The starting design is a 94-residue minibinder, modelled with its second and fourth helices against a bacterial BolA family transcriptional regulator.

Target sequence: MNPAVSSQIEQILSQSLQATLVQVEDESHRHAGHRGRQDPLSQGGHFNVQVVSPQFAAKPLLQRHRLVYTALDKLMGREIHALSIHAHTPEEWQQRSERD

Starting binder sequence: VKKKLSEKELKELLEFFKKFSDNEQLAVIMFLASAISGGKIIYSEEEIKLIKKGKKLVKKLFPKGKLKLGGKEYEKTKENLEALQLVIIEYLKQ

Structure prediction before any mutation:
Amino acid sequence: MNPAVSSQIEQILSQSLQATLVQVEDESHRHAGHRGRQDPLSQGGHFNVQVVSPQFAAKPLLQRHRLVYTALDKLMGREIHALSIHAHTPEEWQQRSERD
Amino acid sequence: VKKKLSEKELKELLEFFKKFSDNEQLAVIMFLASAISGGKIIYSEEEIKLIKKGKKLVKKLFPKGKLKLGGKEYEKTKENLEALQLVIIEYLKQ
């Protein structure tokens, strides 16, 4: 049984970035002006990723994005057609979660 | 309406992107993600500022919503923004 792309993203980020939390939402069919029934080159999905990792500490947002892109290299342009990244340190994430 | 940017045109756009500072490059990336996702993502105030900055920078790449390359015009469509995002991501992960 092959894991869903969302599960692969979660696994890769957890392992590569030692993430304490990974949340992946597949947005391909709910929000796209591009329909999910396009040609084979557009078979990939649109994903929104929340990732919490201590490896983001003291890194600017661009560098955090680069770390995520590097970790997901094998999926980019294939299973992942569009990617939104929210990269937090555990400390930043704790501040957001405490408001709820 | 259906004009798609070729690999050659995308590489030319990438060369403009490479001239941006790190902060400008981040702004463009943030805008592209926001525009492609269709607006359901909740962004912080800092991210919103970057998205607005990125929108202005992408507007320089597509003056008046169109890009002129070699006498041809290409519209700023979601498909063209997705293609641009992928080329940028490939560049950045190096």
């Amino acid at each position: 049984m092959n894991p869903a792309v969302s599960s692969q993203i979660e696994q890769i980020l957890s392992q590569s970035l030692q993430a304490t939390l990974v949340q992946v939402e597949d947005e391909s069919h709910r929000h796209a002006g591009h329909r999910g029934r396009q040609d084979p080159l557009s078979q990939g999905g649109h994903f929104n990723v929340q990732v919490v990792s201590p490896q983001f500490a003291a890194k600017p947002l661009l560098q955090r994005h680069r770390l995520v892109y590097t970790a997901l290299d094998k999926l980019m342009g294939r299973e992942i057609h569009a990617l939104s990244i929210h990269a937090h340190t555990p400390e930043e994430w704790q501040q957001r979660s405490e408001r709820d | 309406v259906k004009k798609k940017l070729s690999e050659k045109e995308l590489k030319e756009l990438l060369e403009f992107f490479k001239k941006f500072s790190d902060n400008e490059q981040l702004a463009v990336i943030m805008f592209l993600a926001s525009a492609i996702s269709g607006g359901k993502i909740i962004y912080s105030e800092e991210e919103i500022k970057l998205i607005k900055k990125g929108k202005k920078l992408v507007k320089k790449l597509f003056p008046k919503g169109k890009l002129k390359l070699g006498g041809k015009e290409y519209e700023k469509t979601k498909e063209n923004l997705e293609a641009l995002q992928l080329v940028i991501i490939e560049y950045l992960k190096q």

Nothing here has been tested at the bench: every structure and every change in binding is a computed prediction.

On the binder's second helix, Asp22 and Leu26 rest against the target's helical Leu62, while Ala33 and Ile36 lie on the target's strand residues Ser84 and Ala82. On the fourth helix, Ile89, Leu92 and Lys93 gather around the target's Tyr69, and Lys93 forms a salt bridge to the target's Asp73. This design is the first baseline, and each mutant is built from and compared with the best design so far.

What happens to predicted affinity when Asp22Trp is introduced into the binder? It falls sharply. Asp22 lies against the target's Leu62, but with tryptophan there the model cannot place the binder reliably. The large indole ring may simply not fit.

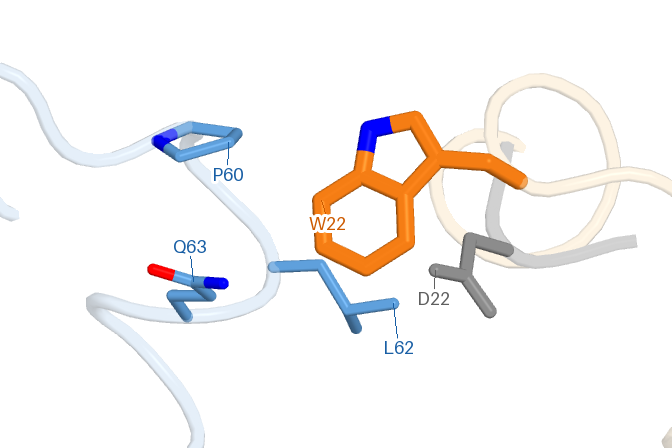
Asp22Trp near the target's Pro60, Leu62 and Gln63, with the old side chain gray, the new one orange and target residues blue. In every panel, a dashed line is a polar contact in that particular model; the description keeps to bonds found in a majority of the models.

Which direction does modelled binding move with Ser34Pro? It stays essentially flat. Neither residue makes lasting contact with the target, and although proline often disrupts helices, the second helix seems to tolerate it here.

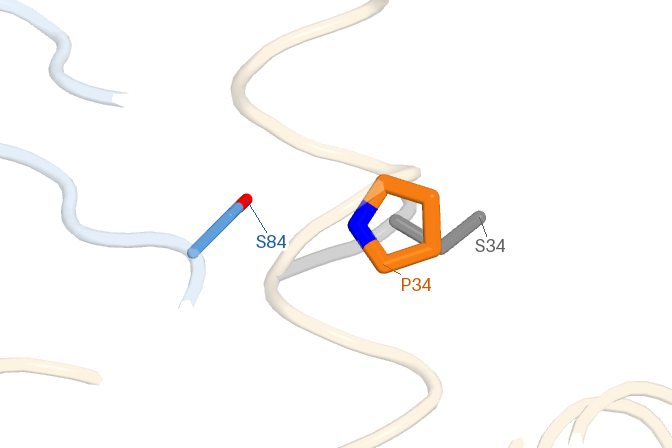
Ser34Pro, shown with the target's Ser84.

Would Ile36Val hurt how the binder sticks? No, it is predicted to have no real effect. Valine is one carbon smaller but still reaches the target's Ala82, so the extra carbon appears dispensable. The baseline keeps Ile36.

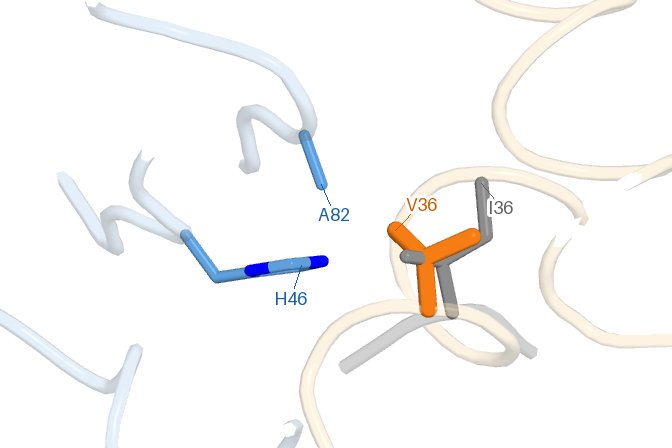
Ile36Val beside the target's His46 and Ala82.

Is the binder worse than the baseline after Ala33Pro? No, it is predicted to bind better, and Pro33 is carried forward. Alanine touches only the target's Ser84, whereas proline also reaches Leu83, suggesting that its compact ring fits the strand more snugly. The binder's Leu26 also gains the target's His65, though some fourth-helix contacts are lost.

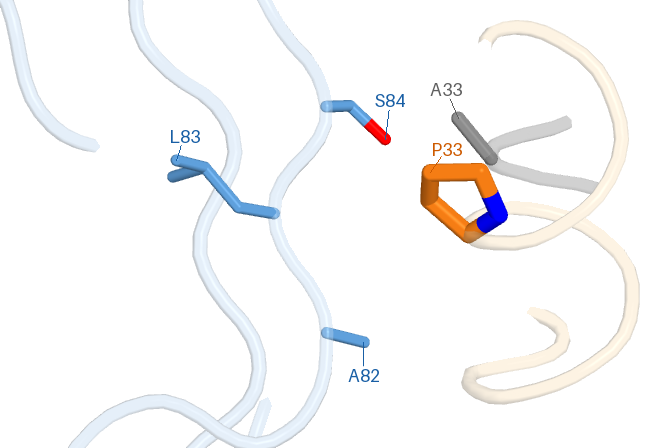
Ala33Pro beside the target's Ala82, Leu83 and Ser84.

How does predicted affinity respond to Leu26Trp? It drops steeply. Leu26 nestles among the target's Leu61, Leu62 and His65, and the tryptophan mutant finds no dependable position on the target. Both side chains are hydrophobic, so size is the likely problem.

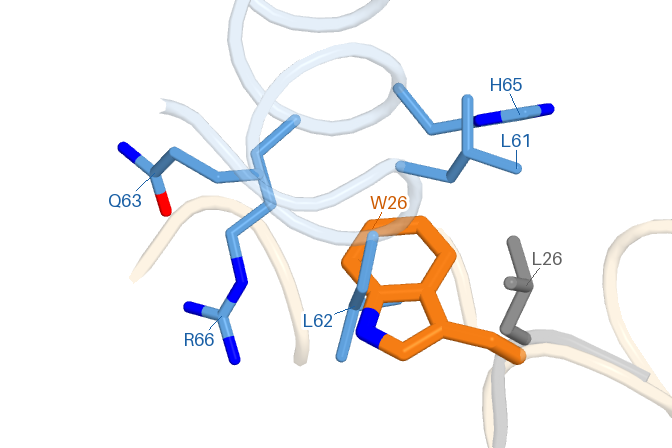
Leu26Trp laid onto the earlier design's pose, near the target's Leu61, Leu62 and His65.

Which way does computed binding go with Gln25Tyr, Pro33Phe, Leu92Gln and Lys93Val together? Far downward, and no trustworthy complex emerges. In the baseline, Gln25 grazes the target's Leu62, Pro33 covers its strand, Leu92 meets its Leu62 and Arg66, and Lys93 pairs with its Asp73. The new aromatic rings could crowd the interface, but no single substitution can be blamed.

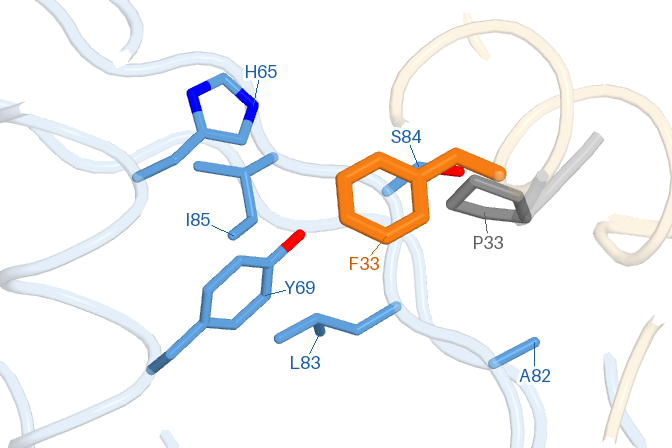
Pro33Phe laid onto the earlier design's pose, near the target's Tyr69, Leu83 and Ser84.

Would Lys59Tyr weaken the binder's hold? No, the model expects about the same binding. This third-helix position has no consistent contact with the target as lysine or tyrosine, which probably explains the indifference. Lys59 stays.

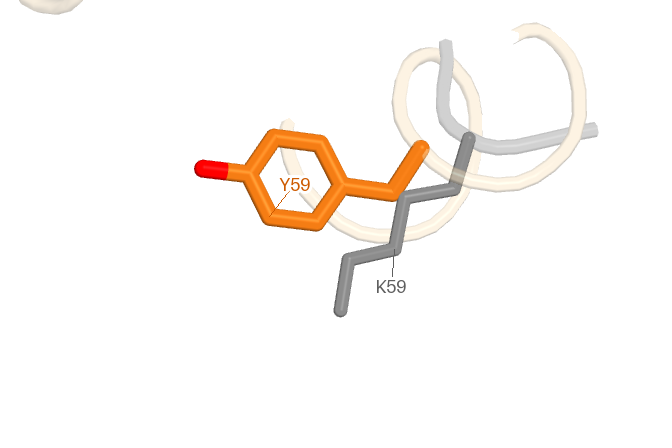
Lys59Tyr, with no target residue close enough to be drawn.

Does the binder fare worse with Leu26Ile, Gln85Phe, Leu92Lys and Lys93Ala? Yes, its predicted binding is much weaker. Ile26 keeps leucine's partners, but Phe85 trades a hydrogen bond to the backbone of the target's His81 for contact with Tyr69 and Ala82, and Ala93 gives up the salt bridge. Lys92 puts a positive charge beside the target's Arg66, a plausible source of repulsion, though this mutant does not isolate it.

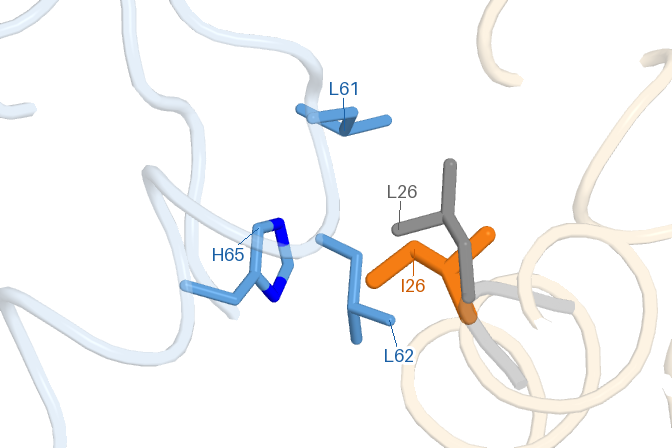
Leu26Ile among the target's Leu61, Leu62 and His65.

What does Ile29Val do to predicted affinity? Affinity holds steady. Ile29, on the second helix, leans on the target's Tyr69, and valine touches both Tyr69 and His65. Either branched hydrophobic residue seems adequate, and the baseline is unchanged.

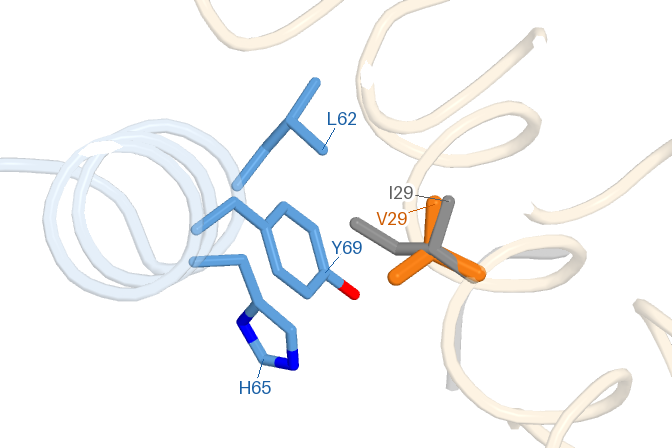
Ile29Val near the target's Leu62, His65 and Tyr69.

Where does modelled binding go with Lys93Ser? Upward, and this mutant becomes the baseline. Serine loses the salt bridge to the target's Asp73 but stays against Tyr69, and its backbone hydrogen-bonds to Thr70. The binder's Ile89 and Leu92 regain the target's Met76 and Tyr69, respectively, and the binder's Glu90 no longer sits close to the like-charged Asp73. A small polar residue may let the helix end settle more comfortably.

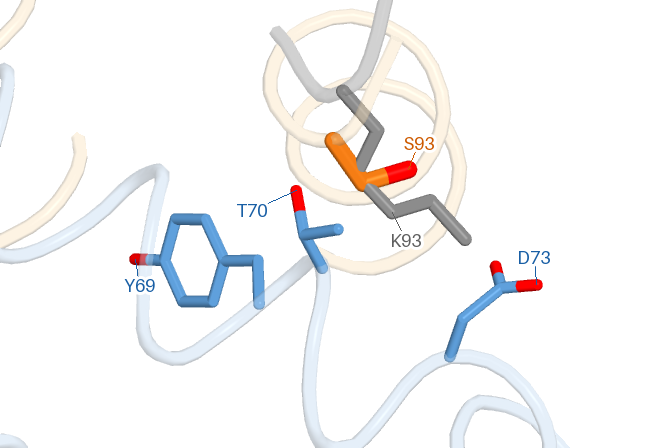
Lys93Ser beside the target's Tyr69, Thr70 and Asp73.

Would combining Lys11Gln, Ile29Val and Leu32Ile hurt binding? No, it is predicted to help, and all three are kept. Positions 11 and 32 make no regular target contact before or after, while Val29 retains the target's His65 and lets go of Tyr69. The binder's Glu82 now also lies against the target's His81. Ile29Val alone was neutral in an earlier baseline, and the contacts do not clearly explain the gain.

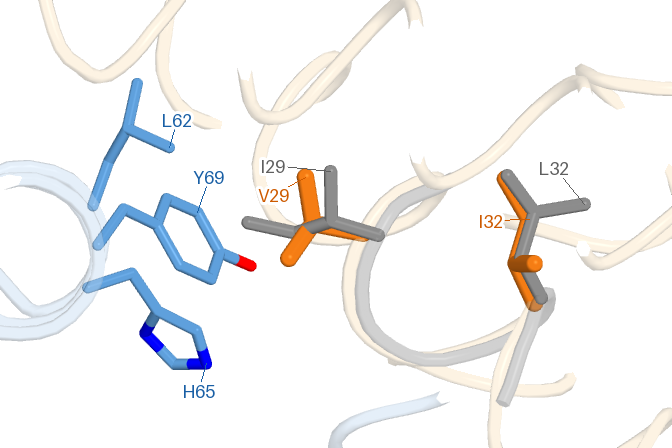
Ile29Val and Leu32Ile, shown with the target's Leu62, His65 and Tyr69.

Is binding poorer after Ile36Asn, Ile41Gln, Gln85Leu and Leu92Trp? Yes, it is predicted to be far poorer, and the binder shifts position. Asn36 loses the target's Ala82, and Gln41, in a loop, swaps contact with the target's Asn48 for hydrogen bonds to Ser84 and His86. Leu85 gives up a hydrogen bond to the backbone of the target's Leu83, while Trp92 extends to its Leu62. The new contacts may not repay the lost hydrophobic fit, but the causes cannot be separated.

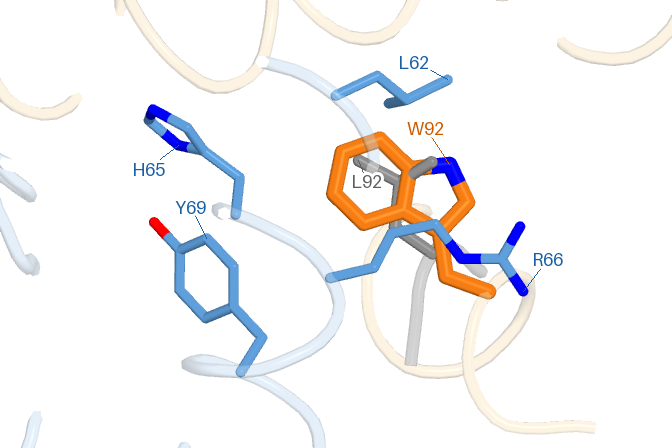
Leu92Trp near the target's Leu62, Arg66 and Tyr69.

What becomes of predicted affinity with Ser34Ala, Leu50Ile, Leu67Ile and Gln85Leu? It rises, and all four enter the baseline. Leu85 again forfeits the hydrogen bond, but now rests on the target's Ala82, a suitably nonpolar partner. Ala34 and Ile50 newly brush the target's Ser84 and Leu61, respectively, and position 67 remains out of contact. The binder's Leu26 and Met30 also pick up the target's His65. The credit belongs to the group, though Leu85 is evidently acceptable in this company.

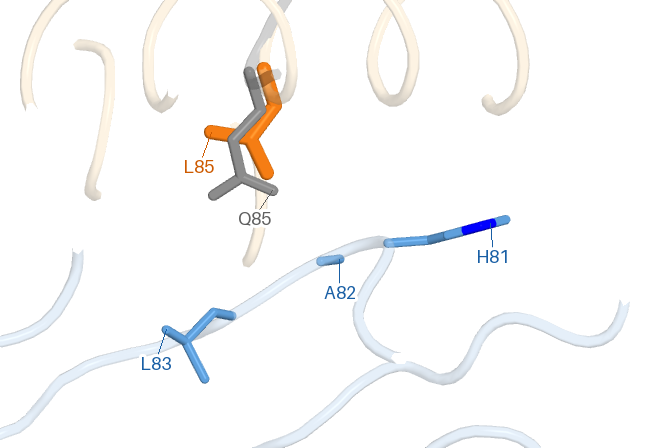
Gln85Leu beside the target's His81, Ala82 and Leu83.

In which direction does Gln25Ile move computed binding? Steeply downward. Isoleucine presses on the target's Leu62, which glutamine only skims, but the binder's Leu85, Leu86 and Ile89 lose the target's Ala82, His81 and Met76, respectively. Closer contact here may pry the fourth helix from its seat.

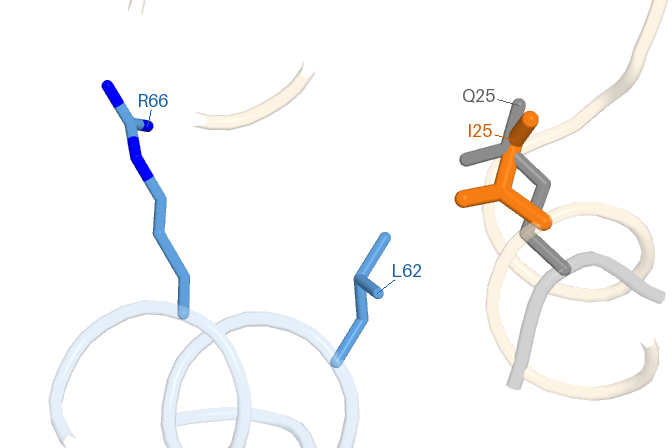
Gln25Ile near the target's Leu62 and Arg66.

Would Gln25Lys, Ile36Leu, Lys78Tyr and Leu85Ile together loosen the binder's grip? Yes, they are predicted to hurt. Lys25 leans harder on the target's Leu62, Leu36 moves from its His46 to Ala82, Ile85 moves from its Ala82 to Tyr69, and Tyr78 loses a faint touch on its His31 and Ala32. The binder slides, breaking the hydrogen bond from its Glu82 to the target's His46. Position 25 may again contribute, although it is not isolated here.

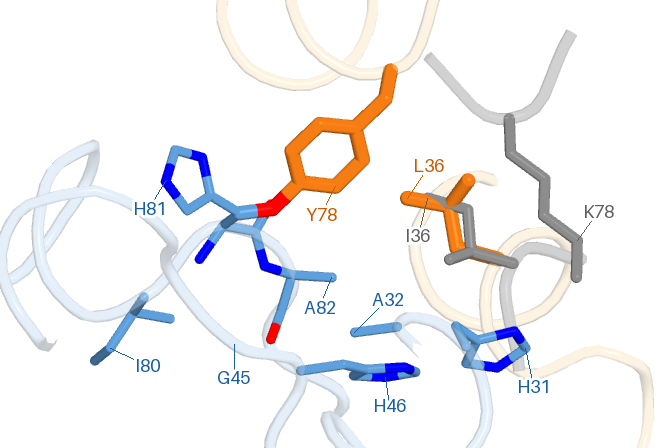
Ile36Leu and Lys78Tyr, shown with the target's His31, Ala32, His46 and Ala82.

Is the binder weaker than the baseline after Met30Asn? Yes, it is predicted to be much weaker. Methionine lies against the target's His65, whereas the shorter, polar asparagine only just reaches His65 and Ile85. It probably leaves a gap and hides an amide from water without a hydrogen-bonding partner.

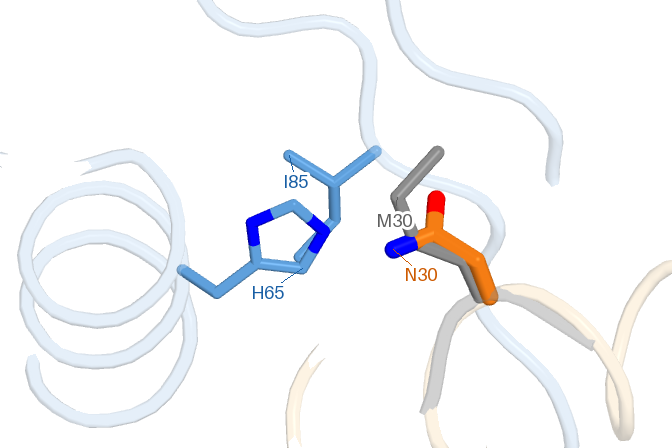
Met30Asn near the target's His65 and Ile85.

What happens to expected affinity with Asp22Glu, Glu47Asn and Ile89Phe? It falls. Glu22 still meets the target's Leu62, and Phe89 still meets its Tyr69 and Met76, but Asn47 on the third helix loses glutamate's hydrogen bond to the target's His86. Either that loss or a poorer fit of the larger side chains could be responsible.

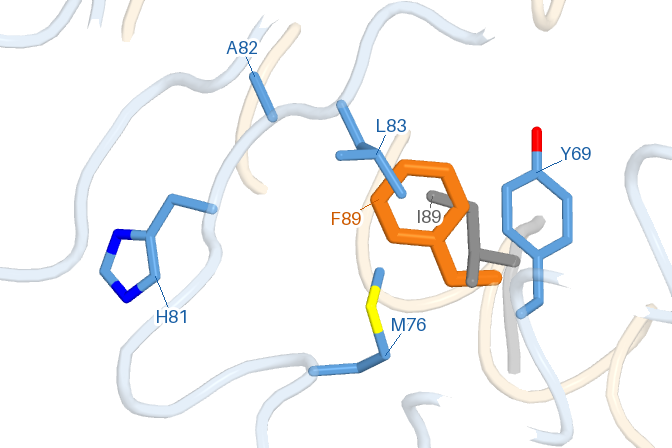
Ile89Phe near the target's Tyr69, Met76 and Leu83.

Which way does predicted binding move with Ile89Gln? Downward. Glutamine touches the same target residues, Tyr69 and Met76, but a polar amide presumably suits an aromatic ring and a methionine less well than isoleucine does. The binder's Leu86 also loses the target's Gly77.

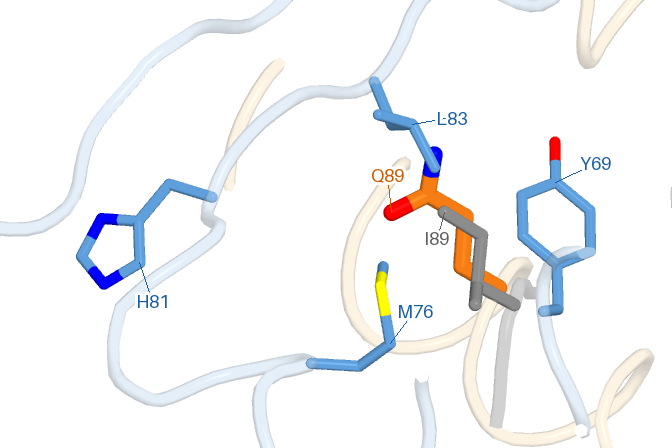
Ile89Gln near the target's Tyr69 and Met76.

The best design overall carries Lys11Gln, Ile29Val, Leu32Ile, Ala33Pro, Ser34Ala, Leu50Ile, Leu67Ile, Gln85Leu and Lys93Ser. Its interface is modelled with confidence, and it is predicted to bind far better than the starting design.

Final binder sequence: VKKKLSEKELQELLEFFKKFSDNEQLAVVMFIPAAISGGKIIYSEEEIKIIKKGKKLVKKLFPKGKIKLGGKEYEKTKENLEALLLVIIEYLSQ

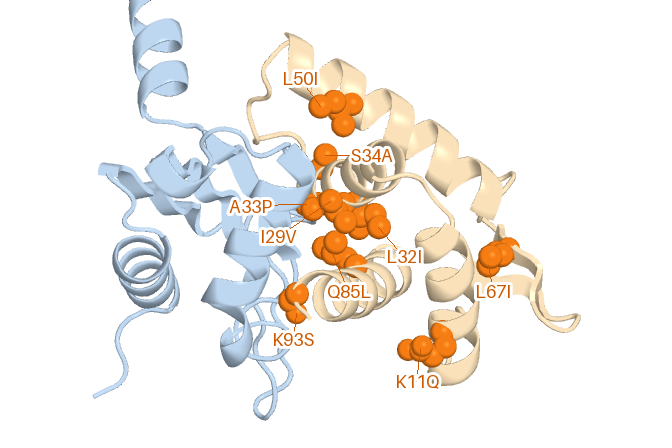
The final complex, with the target pale blue, the binder pale orange and side chains that differ from the start as orange spheres.

For this target, the predictions favor moderately sized hydrophobic side chains on the binder's second and fourth helices. Leu26 and Met30 cover the target's patch of Leu61, Leu62 and His65, and compact Pro33 suits its Leu83 and Ser84. Leu85, Leu86, Ile89 and Leu92 line the target's Ala82, His81, Met76 and Tyr69. At binder position 93, serine is preferred to lysine despite the lost salt bridge. The binder's Glu47 and Glu82 hydrogen-bond to target histidines and look worth keeping, though neither is tested alone.

The predictions disfavor tryptophan at binder positions 22 and 26, polar amides at 30 and 89, and, more tentatively, a positive charge beside the target's Arg66. Gln25 is best left alone, since every mutant replacing it does worse. A close fit appears to matter more than added bulk or extra contacts.